# Tuning an antibody against a ubiquitin-like domain

The starting design was an antibody Fv modelled against a ubiquitin-like domain-containing protein from Streptomyces, where it sat across a short helix and the surrounding loops.

Target sequence: MSGEGDGTIQISVRSEDGHEVHFRVRSTTQMQKVMRAYCERVGSSLDAVRFLFDGERVRGYQTVGVLALVSGDTIDAMVEQVGA

Starting design: VH: EVQLQQSGTVLARPGASVKMSCEASGYDFTRAQIHWVKQRPGQGLEWIGAIVPVYRFISYIQKFKGKAKLTAVTSTTSVYMELSSLTNEDSAVYYCTLGRRFRYLQYWGQGTLVTVSA VL: EIVLTQSPVTLSVTPGDSVSLSCRASRDVYDDVHWFQQTSHESPRLLIKYASTLLSGIPSRFSGSGSGTDFTLSINSVETEDFGMYFCQQNMNFLATFGGGTKLEIK

Modelled complex:
């Protein structure tokens, strides 16, 4: 029962240059919603951005609860590498 | 460095209950997802359920609802599984396994053998 | 609950053969399929996560492919140490299931 009086927590998505976008989410929120909202905010397409947490790629089908995210956690948004 | 140490072999009679433990070390327990898996002799792997202590979230597959009960104790970084109303069908090795928060089950305990006999 | 169906049930080969093991899901599981090896009476060993990513320390003769409902574990040039049971597992919605397993045995 960690700090979610209404069942929500606040997480952030941080770009490579350190800018953060904050999201209020529930344990049932799918990460695809967070990822799409971030991309819309920063003007990127979803397939151009890779999202990492704890060194592992975040997948859109995963939920906040499955990832055991807590308030204050940060997802790193990185440029998706395409063939060289 | 991540280790899951499970409690020892249990010999039980039909109708009894058993409670087994899984102690995690080398990993941040507040971020852990602990899963339990059953394997009868010569049989495949059967997922029982999982617990996420930080959310107090527990999931069971339907077959084990009412049969298995998962609990966690943060101060000892331990998870427990209680099996009730034991029958011969409950004789098996029970594994605990730790998936980092991304739920691939990388670290496994050594297993707890439960033998139920009349 | 998502059912994983593995085939064949048993695969009899000689060392040096190349083999493919199938895992089919009853509905879309994206890439959330993971492969395990279990030899003798030891704990299962994770070989591949997320359909195709080899874990560190796993020989490169193992590979995985697939997405959606069809998944394949391939072993190129089977070694004697590879004989045993292979299980696929999915983890959608915090409600995991395992396939029934494929036994890889020496011919």
């Amino acid at each position: 029962m960690s700090g979610e009086g209404d069942g929500t927590i606040q997480i952030s998505v941080r770009s490579e240059d350190g800018h953060e976008v904050h999201f209020r989410v529930r344990s049932t929120t799918q990460m695809q919603k967070v990822m799409r909202a971030y991309c819309e905010r920063v003007g990127s397409s979803l397939d151009a951005v890779r999202f990492l947490f704890d060194g592992e790629r975040v997948r859109g089908y995963q939920t906040v609860g499955v990832l055991a995210l807590v308030s204050g956690d940060t997802i790193d948004a990185m440029v998706e590498q395409v063939g060289a | 460095e991540v280790q899951l140490q499970q409690s020892g072999t249990v010999l039980a009679r039909p109708g009894a209950s058993v409670k087994m433990s899984c102690e995690a070390s080398g990993y941040d327990f507040t971020r852990a997802q602990i899963h339990w898996v059953k394997q009868r002799p010569g049989q495949g792997l059967e997922w029982i359920g999982a617990i996420v202590p930080v959310y107090r979230f527990i999931s069971y597959i339907q077959k084990f609802k009412g049969k298995a009960k998962l609990t966690a104790v943060t101060s000892t970084t331990s998870v427990y599984m209680e099996l009730s109303s034991l029958t011969n069908e409950d004789s098996a090795v029970y594994y605990c396994t730790l998936g980092r928060r991304f739920r691939y089950l990388q670290y496994w305990g050594q297993g707890t053998l439960v033998t139920v006999s009349a | 609950e998502i059912v994983l169906t593995q085939s064949p049930v048993t695969l009899s080969v000689t060392p040096g053969d190349s083999v493919s093991l199938s895992c089919r899901a009853s509905r879309d599981v994206y890439d959330d399929v993971h492969w395990f090896q279990q030899t003798s009476h030891e704990s299962p060993r994770l070989l591949i996560k997320y359909a195709s990513t080899l874990l560190s320390g796993i020989p490169s003769r193992f590979s995985g492919s697939g997405s959606g409902t069809d998944f394949t574990l391939s072993i190129n040039s089977v070694e004697t140490e590879d004989f045993g049971m292979y299980f696929c597992q999915q983890n959608m919605n915090f409600l995991a299931t395992f396939g029934g397993g494929t036994k890889l045995e020496i011919k």

Binder residues carry H: for the heavy chain or L: for the light, and unprefixed residues belong to the target. Numbering runs sequentially along each chain, following no antibody scheme. Every structure and outcome here comes from computation, with no affinity measured.

The heavy chain faced an acidic patch. H:Arg31 paired with Asp73, H:Arg100 and H:Arg101 paired with Asp54, and H:Tyr104 hydrogen-bonded to Glu56. H:Phe102 lay against Phe53, Glu56 and Leu67, while H:Gln33 and H:Tyr55 bonded to the backbone at Val66 and Leu69, respectively. The light chain gathered around Tyr61 and formed salt bridges from L:Asp31 to Arg59 and from L:Lys49 to Glu56.

Each candidate added substitutions to the best design so far.

## 1. H:Y104F/L:D31Y

After H:Y104F/L:D31Y, the binder was predicted to hold the target far more loosely than the starting design did. Phenylalanine lacked the hydroxyl that H:Tyr104 had offered Glu56. Tyrosine removed the charge of L:Asp31, which had paired with Arg59 and hydrogen-bonded to Tyr61. No reliable pose emerged to show which loss mattered, and both substitutions were dropped.

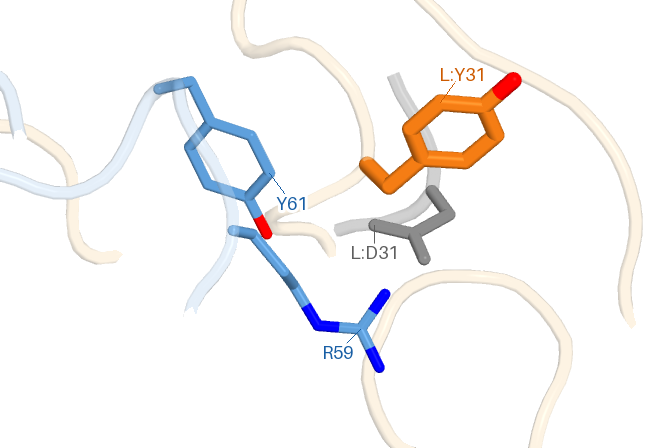
L:D31Y is shown with the old side chain in gray, the new one in orange, and the target's Arg59 and Tyr61 in blue. Each close-up shows one of several predicted models, with close polar atoms joined by dashes; the text follows the consensus of the predictions, so the two can differ.

## 2. H:F102L/L:D32Q

For H:F102L/L:D32Q, the computed consequence was much weaker binding. Leucine replaced the CDR-H3 ring that had rested on Phe53, Glu56 and Leu67, and glutamine put a longer, neutral side chain where L:Asp32 had met Tyr61. The binder could not be placed with confidence, leaving the cause unclear. The starting design stayed.

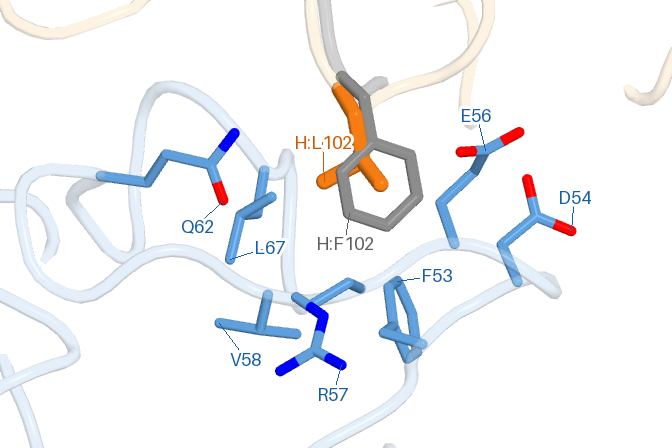
H:F102L is shown among target residues including Phe53, Glu56 and Leu67.

## 3. L:D31E/L:K49Y

When L:D31E/L:K49Y was applied, predicted binding went down. L:Glu31 kept the salt bridge to Arg59 but lay against Tyr61 without the hydrogen bond. In the framework, L:Tyr49 only grazed Glu56, where lysine had formed a salt bridge, and H:Tyr104 also stopped packing against that glutamate. Either lost polar interaction could explain the decline, and the pair was discarded.

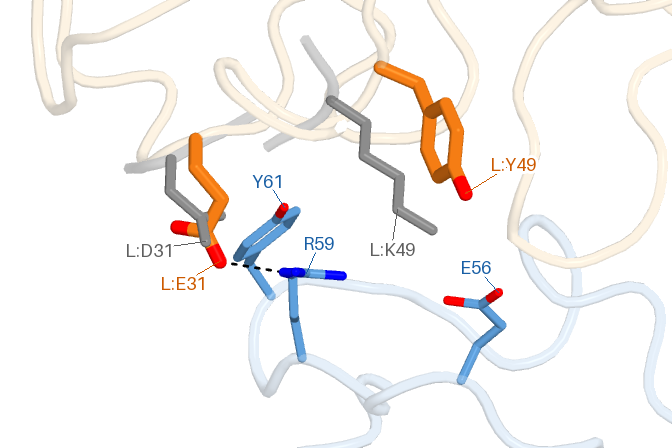
L:D31E/L:K49Y is shown beside the target's Glu56, Arg59 and Tyr61.

## 4. H:R103H/H:Y104F

With H:R103H/H:Y104F, the modelled grip was about as tight as that of the best design so far. Histidine leaned on Val66 as arginine had, while H:Phe104 lost the hydrogen bond to Glu56 and most of the contact. Neither that bond nor the charge of H:Arg103 seemed essential, which cast suspicion on L:D31Y in candidate 1. Neither substitution was kept.

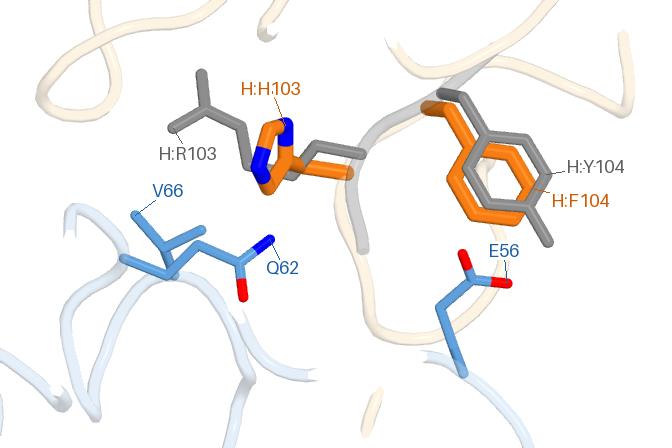
H:R103H/H:Y104F is shown with the target's Glu56, Gln62 and Val66.

## 5. H:F102N/L:D32N

The predicted result of H:F102N/L:D32N was that binding held. H:Asn102 still met Glu56 but gave up Phe53 and Leu67, L:Asn32 stayed against Tyr61, and H:Tyr55 picked up Ser27. The CDR-H3 ring was apparently dispensable here, so its loss alone was a poor explanation for candidate 2. Perhaps asparagine, being close to aspartate in shape, fitted beside Tyr61 better than glutamine. The starting design remained in place.

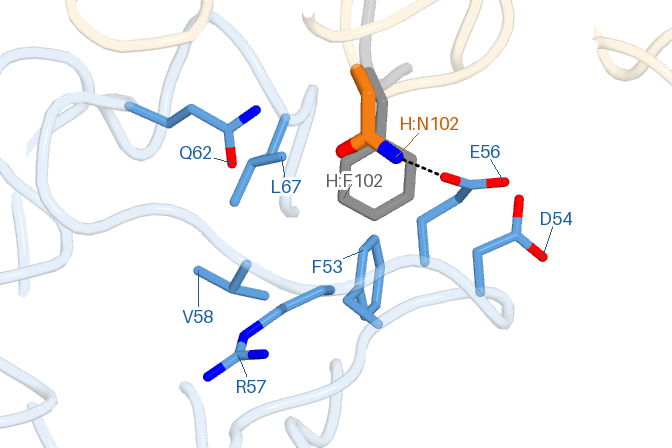
H:F102N is shown near target residues including Phe53, Glu56 and Leu67.

## 6. L:Y50G/L:F94W

Once L:Y50G/L:F94W was introduced, computed binding fell steeply. L:Tyr50 had lain against Arg59 and hydrogen-bonded to Gln62, and glycine left no side chain for either job. Tryptophan enlarged L:Phe94, which had only brushed Val66. Lost contacts or crowding were both plausible, but there was no trustworthy pose to inspect. The candidate was set aside.

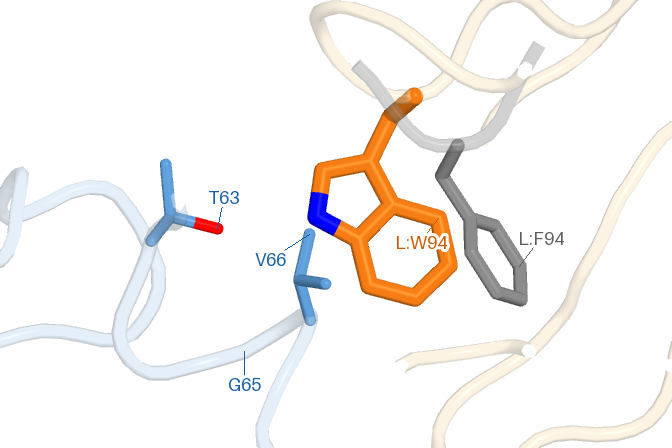
L:F94W is shown next to the target's Thr63, Gly65 and Val66.

## 7. H:R101G/L:Y30I

After H:R101G/L:Y30I, the binder was expected to hold on about as tightly as before. Glycine surrendered the salt bridge to Asp54 and the packing against Phe53, Asp54 and Leu67, merely skimming Val66. L:Ile30 took over the contact with Tyr61, and H:Tyr55 reached Ser27. The contacts did not explain why losing so much cost so little. The pair was not carried forward.

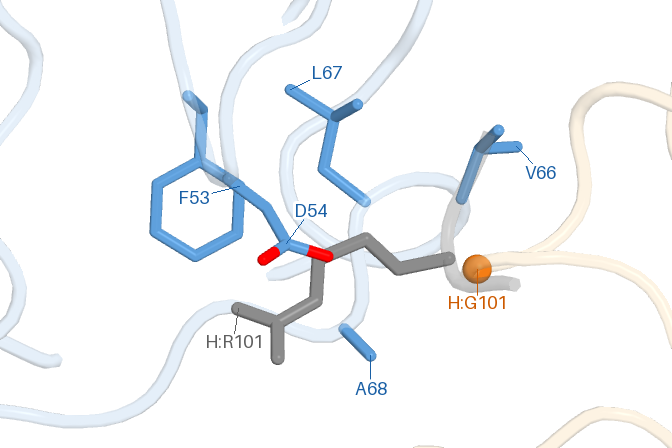
H:R101G is shown with the target's Phe53, Asp54, Val66, Leu67 and Ala68.

## 8. L:T53E/L:M92L

For L:T53E/L:M92L, the prediction was that binding improved. In CDR-L2, L:Thr53 had made no lasting contact, whereas glutamate formed a salt bridge with Arg59, despite lying near the similarly charged Glu56. Leucine sat against Tyr61 as methionine had. The new charge pair was a plausible contributor, though the substitutions were never tested apart. Both entered the best design so far.

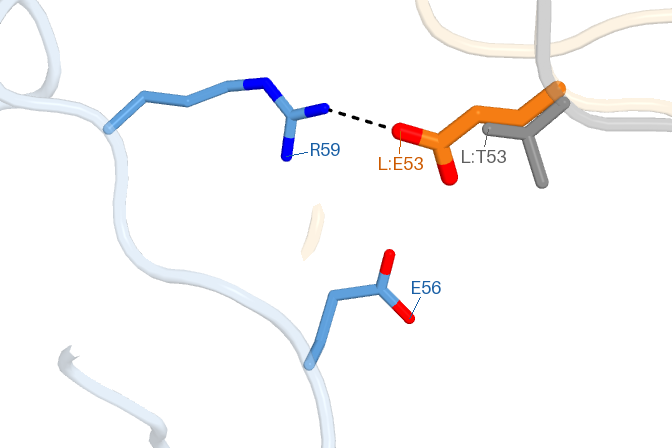
L:T53E is shown beside the target's Glu56 and Arg59.

## 9. H:R31K/L:K49R

Applying H:R31K/L:K49R lowered predicted binding. Both swaps preserved charge, yet only L:Arg49 kept its salt bridge, to Glu56. H:Lys31 lost Asp73 and found no stable partner, while H:Arg101 paired with Asp73 and ceased packing against Asp54. Lysine may have lacked the reach and broad hydrogen-bonding tip of H:Arg31, although the light-chain change could also have contributed. Both were dropped.

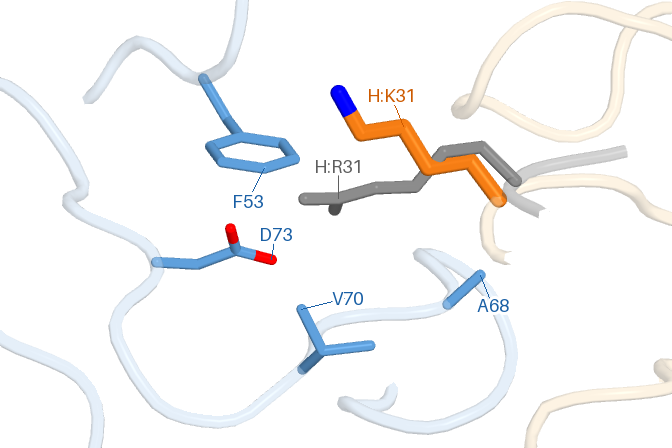
H:R31K is shown with the target's Phe53, Ala68, Val70 and Asp73.

## 10. H:Y55F/H:Y104H

Carrying H:Y55F/H:Y104H, the modelled binder held the target more loosely than the best design so far did. Without its hydroxyl, H:Phe55 lost the bond to the Leu69 backbone, and it traded Gly65 for Val70 while staying on Ala68. H:His104 lost the bond to Glu56. Candidate 4 had tolerated that second loss, suggesting that the backbone bond mattered more, though histidine might have had its own cost. Both tyrosines were retained.

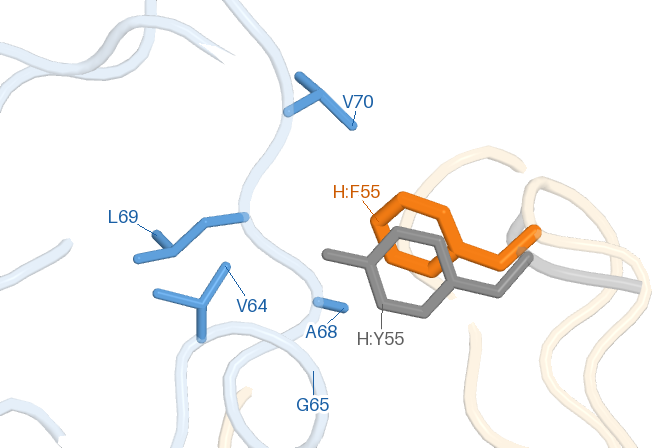
H:Y55F is shown among target residues including Gly65, Ala68, Leu69 and Val70.

## 11. L:D32T/L:F94V

The computed effect of L:D32T/L:F94V was weaker binding. Threonine kept the contact with Tyr61. L:Phe94 had by now settled against Gly65 and Val66, and the smaller valine scarcely reached Val66. Elsewhere, H:Arg101 lost its salt bridge to Asp54, H:Tyr55 left Gly65, and L:Asp31 no longer packed against Arg59. Such scattered losses suggested a shift in how the binder sat, and the pair was rejected.

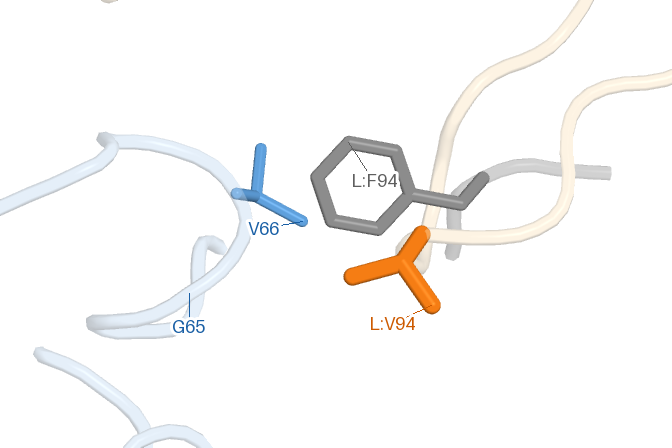
L:F94V is shown next to the target's Gly65 and Val66.

## 12. H:R103G/L:S52T

When H:R103G/L:S52T was applied, predicted binding went up. Glycine gave up the contact with Val66, and neither L:Ser52 nor its replacement engaged the target steadily. The gains lay elsewhere: H:Arg31 and H:Val54 closed against Ala68, and H:Arg31 bonded to its backbone, although H:Arg101 stopped packing against Asp54. Removing a bulky side chain may have let the heavy chain settle differently, but the threonine's share was unknown. Both substitutions were carried forward.

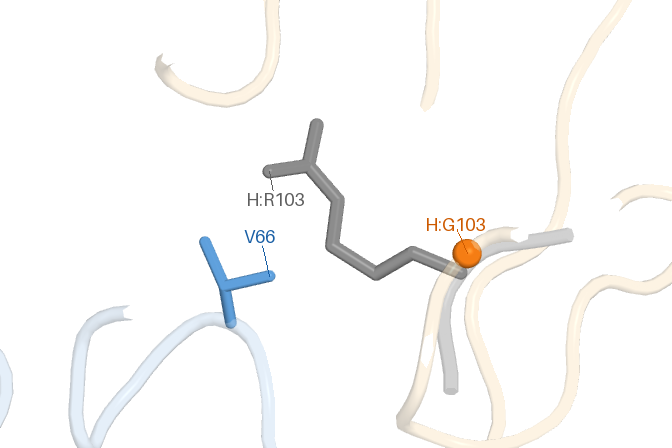
H:R103G is shown beside the target's Val66.

## 13. H:F57L/H:R100K

After H:F57L/H:R100K, the binder was predicted to hold on more tightly than the best design so far. In CDR-H2, phenylalanine had touched Val66, while leucine fitted against Gly65 too, perhaps because its branched shape suited the helix surface. H:Arg100 no longer had a steady partner, and lysine made only glancing contact with Asp54. H:Arg101 and H:Phe102 both gained packing against Asp54, the latter leaving Phe53. The credit belonged to the pair, and both were kept.

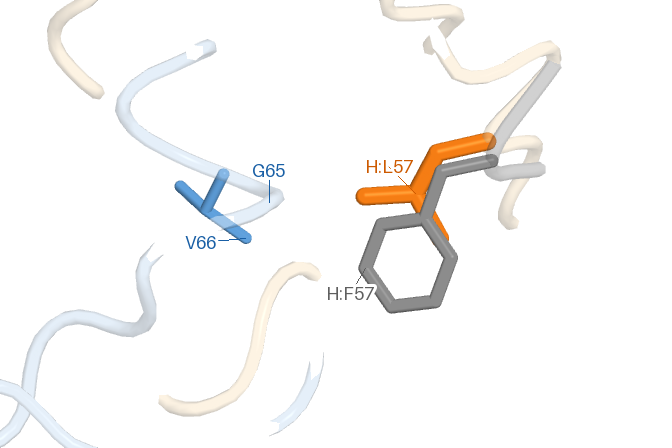
H:F57L is shown with the target's Gly65 and Val66.

## 14. H:L57Y/L:D31Y

For H:L57Y/L:D31Y, the modelled consequence was far weaker binding. H:Tyr57 lost leucine's hold on Gly65 and Val66. L:Asp31 had been pairing with Arg57 as well as Arg59 while bonding to Tyr61, and tyrosine only grazed Arg59 and Tyr61. Bonds from H:Arg31 and H:Arg101 to the Ala68 backbone also disappeared. As in candidate 1, a neutral ring seemed a poor substitute for an acid here, though H:L57Y may have shared the blame. Neither was adopted.

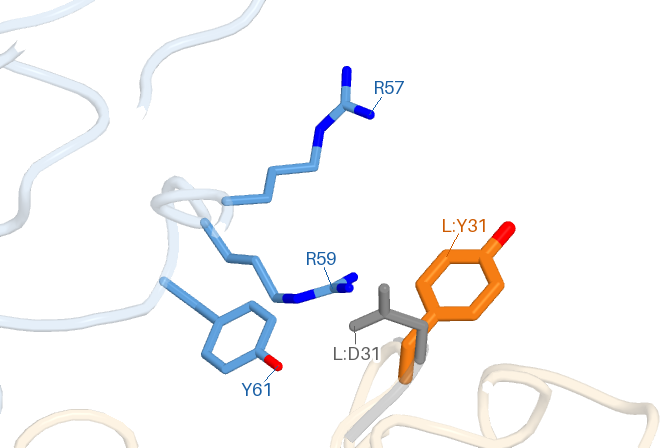
L:D31Y is shown beside the target's Arg57, Arg59 and Tyr61.

## 15. L:Y30Q/L:F94Y

With L:Y30Q/L:F94Y applied, expected binding stayed flat. Glutamine rested on Tyr61 as tyrosine had, and L:Tyr94 preserved the ring contact with Val66. Together with the isoleucine of candidate 7, this suggested that quite different side chains could stand in for L:Tyr30. The best design so far was unchanged.

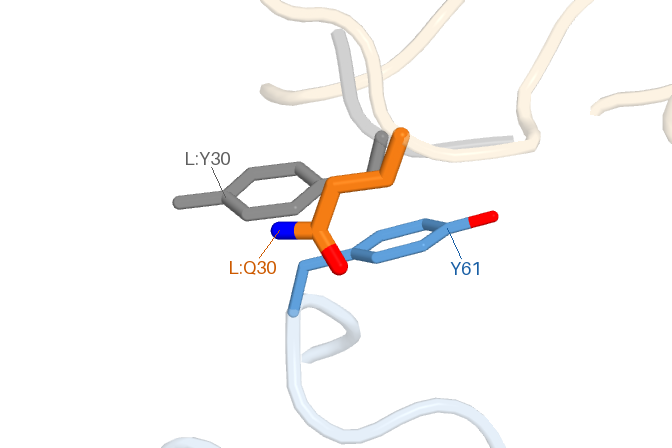
L:Y30Q is shown next to the target's Tyr61.

## 16. H:Q33L/H:V52M

After H:Q33L/H:V52M, the predicted hold on the target was far looser. Leucine's nonpolar side chain could not reproduce glutamine's hydrogen bond to the Val66 backbone. Methionine stayed on Ala68, but H:Arg31 lost its packing and backbone bond there, and H:Tyr27 lost its bond to Asp54. New contacts from H:Tyr55 to Ile9 and H:Phe102 to Phe53 did not compensate. A missing polar anchor, crowding at Ala68, or both could have been responsible, and the pair was discarded.

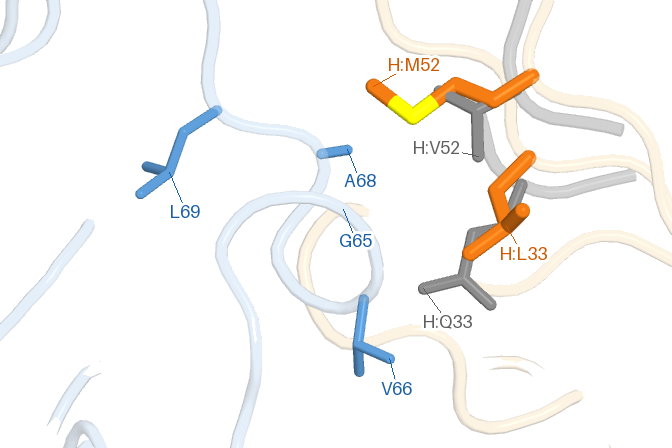
H:Q33L/H:V52M is shown with the target's Gly65, Val66, Ala68 and Leu69, with the old binder laid onto the new pose.

## The final design and what this target wants

The best design overall was candidate 13, which carried H:F57L/H:R100K/H:R103G and L:S52T/L:T53E/L:M92L. It was predicted to bind far better than the start, with a confidently modelled interface.

Final design: VH: EVQLQQSGTVLARPGASVKMSCEASGYDFTRAQIHWVKQRPGQGLEWIGAIVPVYRLISYIQKFKGKAKLTAVTSTTSVYMELSSLTNEDSAVYYCTLGKRFGYLQYWGQGTLVTVSA VL: EIVLTQSPVTLSVTPGDSVSLSCRASRDVYDDVHWFQQTSHESPRLLIKYATELLSGIPSRFSGSGSGTDFTLSINSVETEDFGMYFCQQNLNFLATFGGGTKLEIK

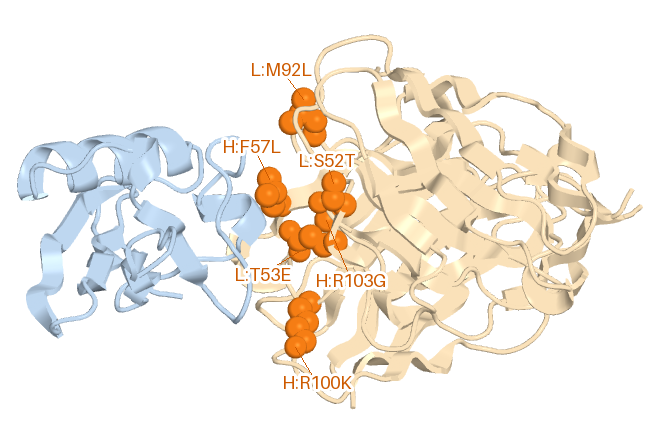
The final complex is shown with the target in pale blue, the binder in pale orange, and side chains that differ from the start as orange spheres.

Because substitutions came in pairs, preferences at single positions remained inferences. The predictions favored matching each charged patch with its opposite. L:Asp31 faced Arg57 and Arg59, with L:Glu53 also reaching Arg59, while H:Arg31 met Asp73 and L:Lys49 met Glu56. Shape appeared to count too, since candidates with charge-preserving swaps at L:Asp31, H:Arg31 or L:Lys49 fared worse.

Along the helix and the loop after it, the predictions favored side chains that could hydrogen-bond to the target's backbone, notably H:Gln33, H:Tyr55 and H:Arg31. Around these sat compact hydrophobic residues, H:Val52, H:Val54 and H:Leu57, with a phenylalanine or tyrosine ring at L:94 and glycine at H:103. The light chain supplied L:Tyr50 for Arg59 and Gln62, and met Tyr61 with L:Leu92 and aspartate or asparagine at L:32. L:Tyr30, H:Arg101 and H:Phe102 each tolerated replacement in some pairing, so a visible contact was not always a needed one.

The predictions argued against putting tyrosine in place of L:Asp31, stripping away L:Tyr50, removing the polar groups that reached the backbone, or adding bulk at H:52 and H:57.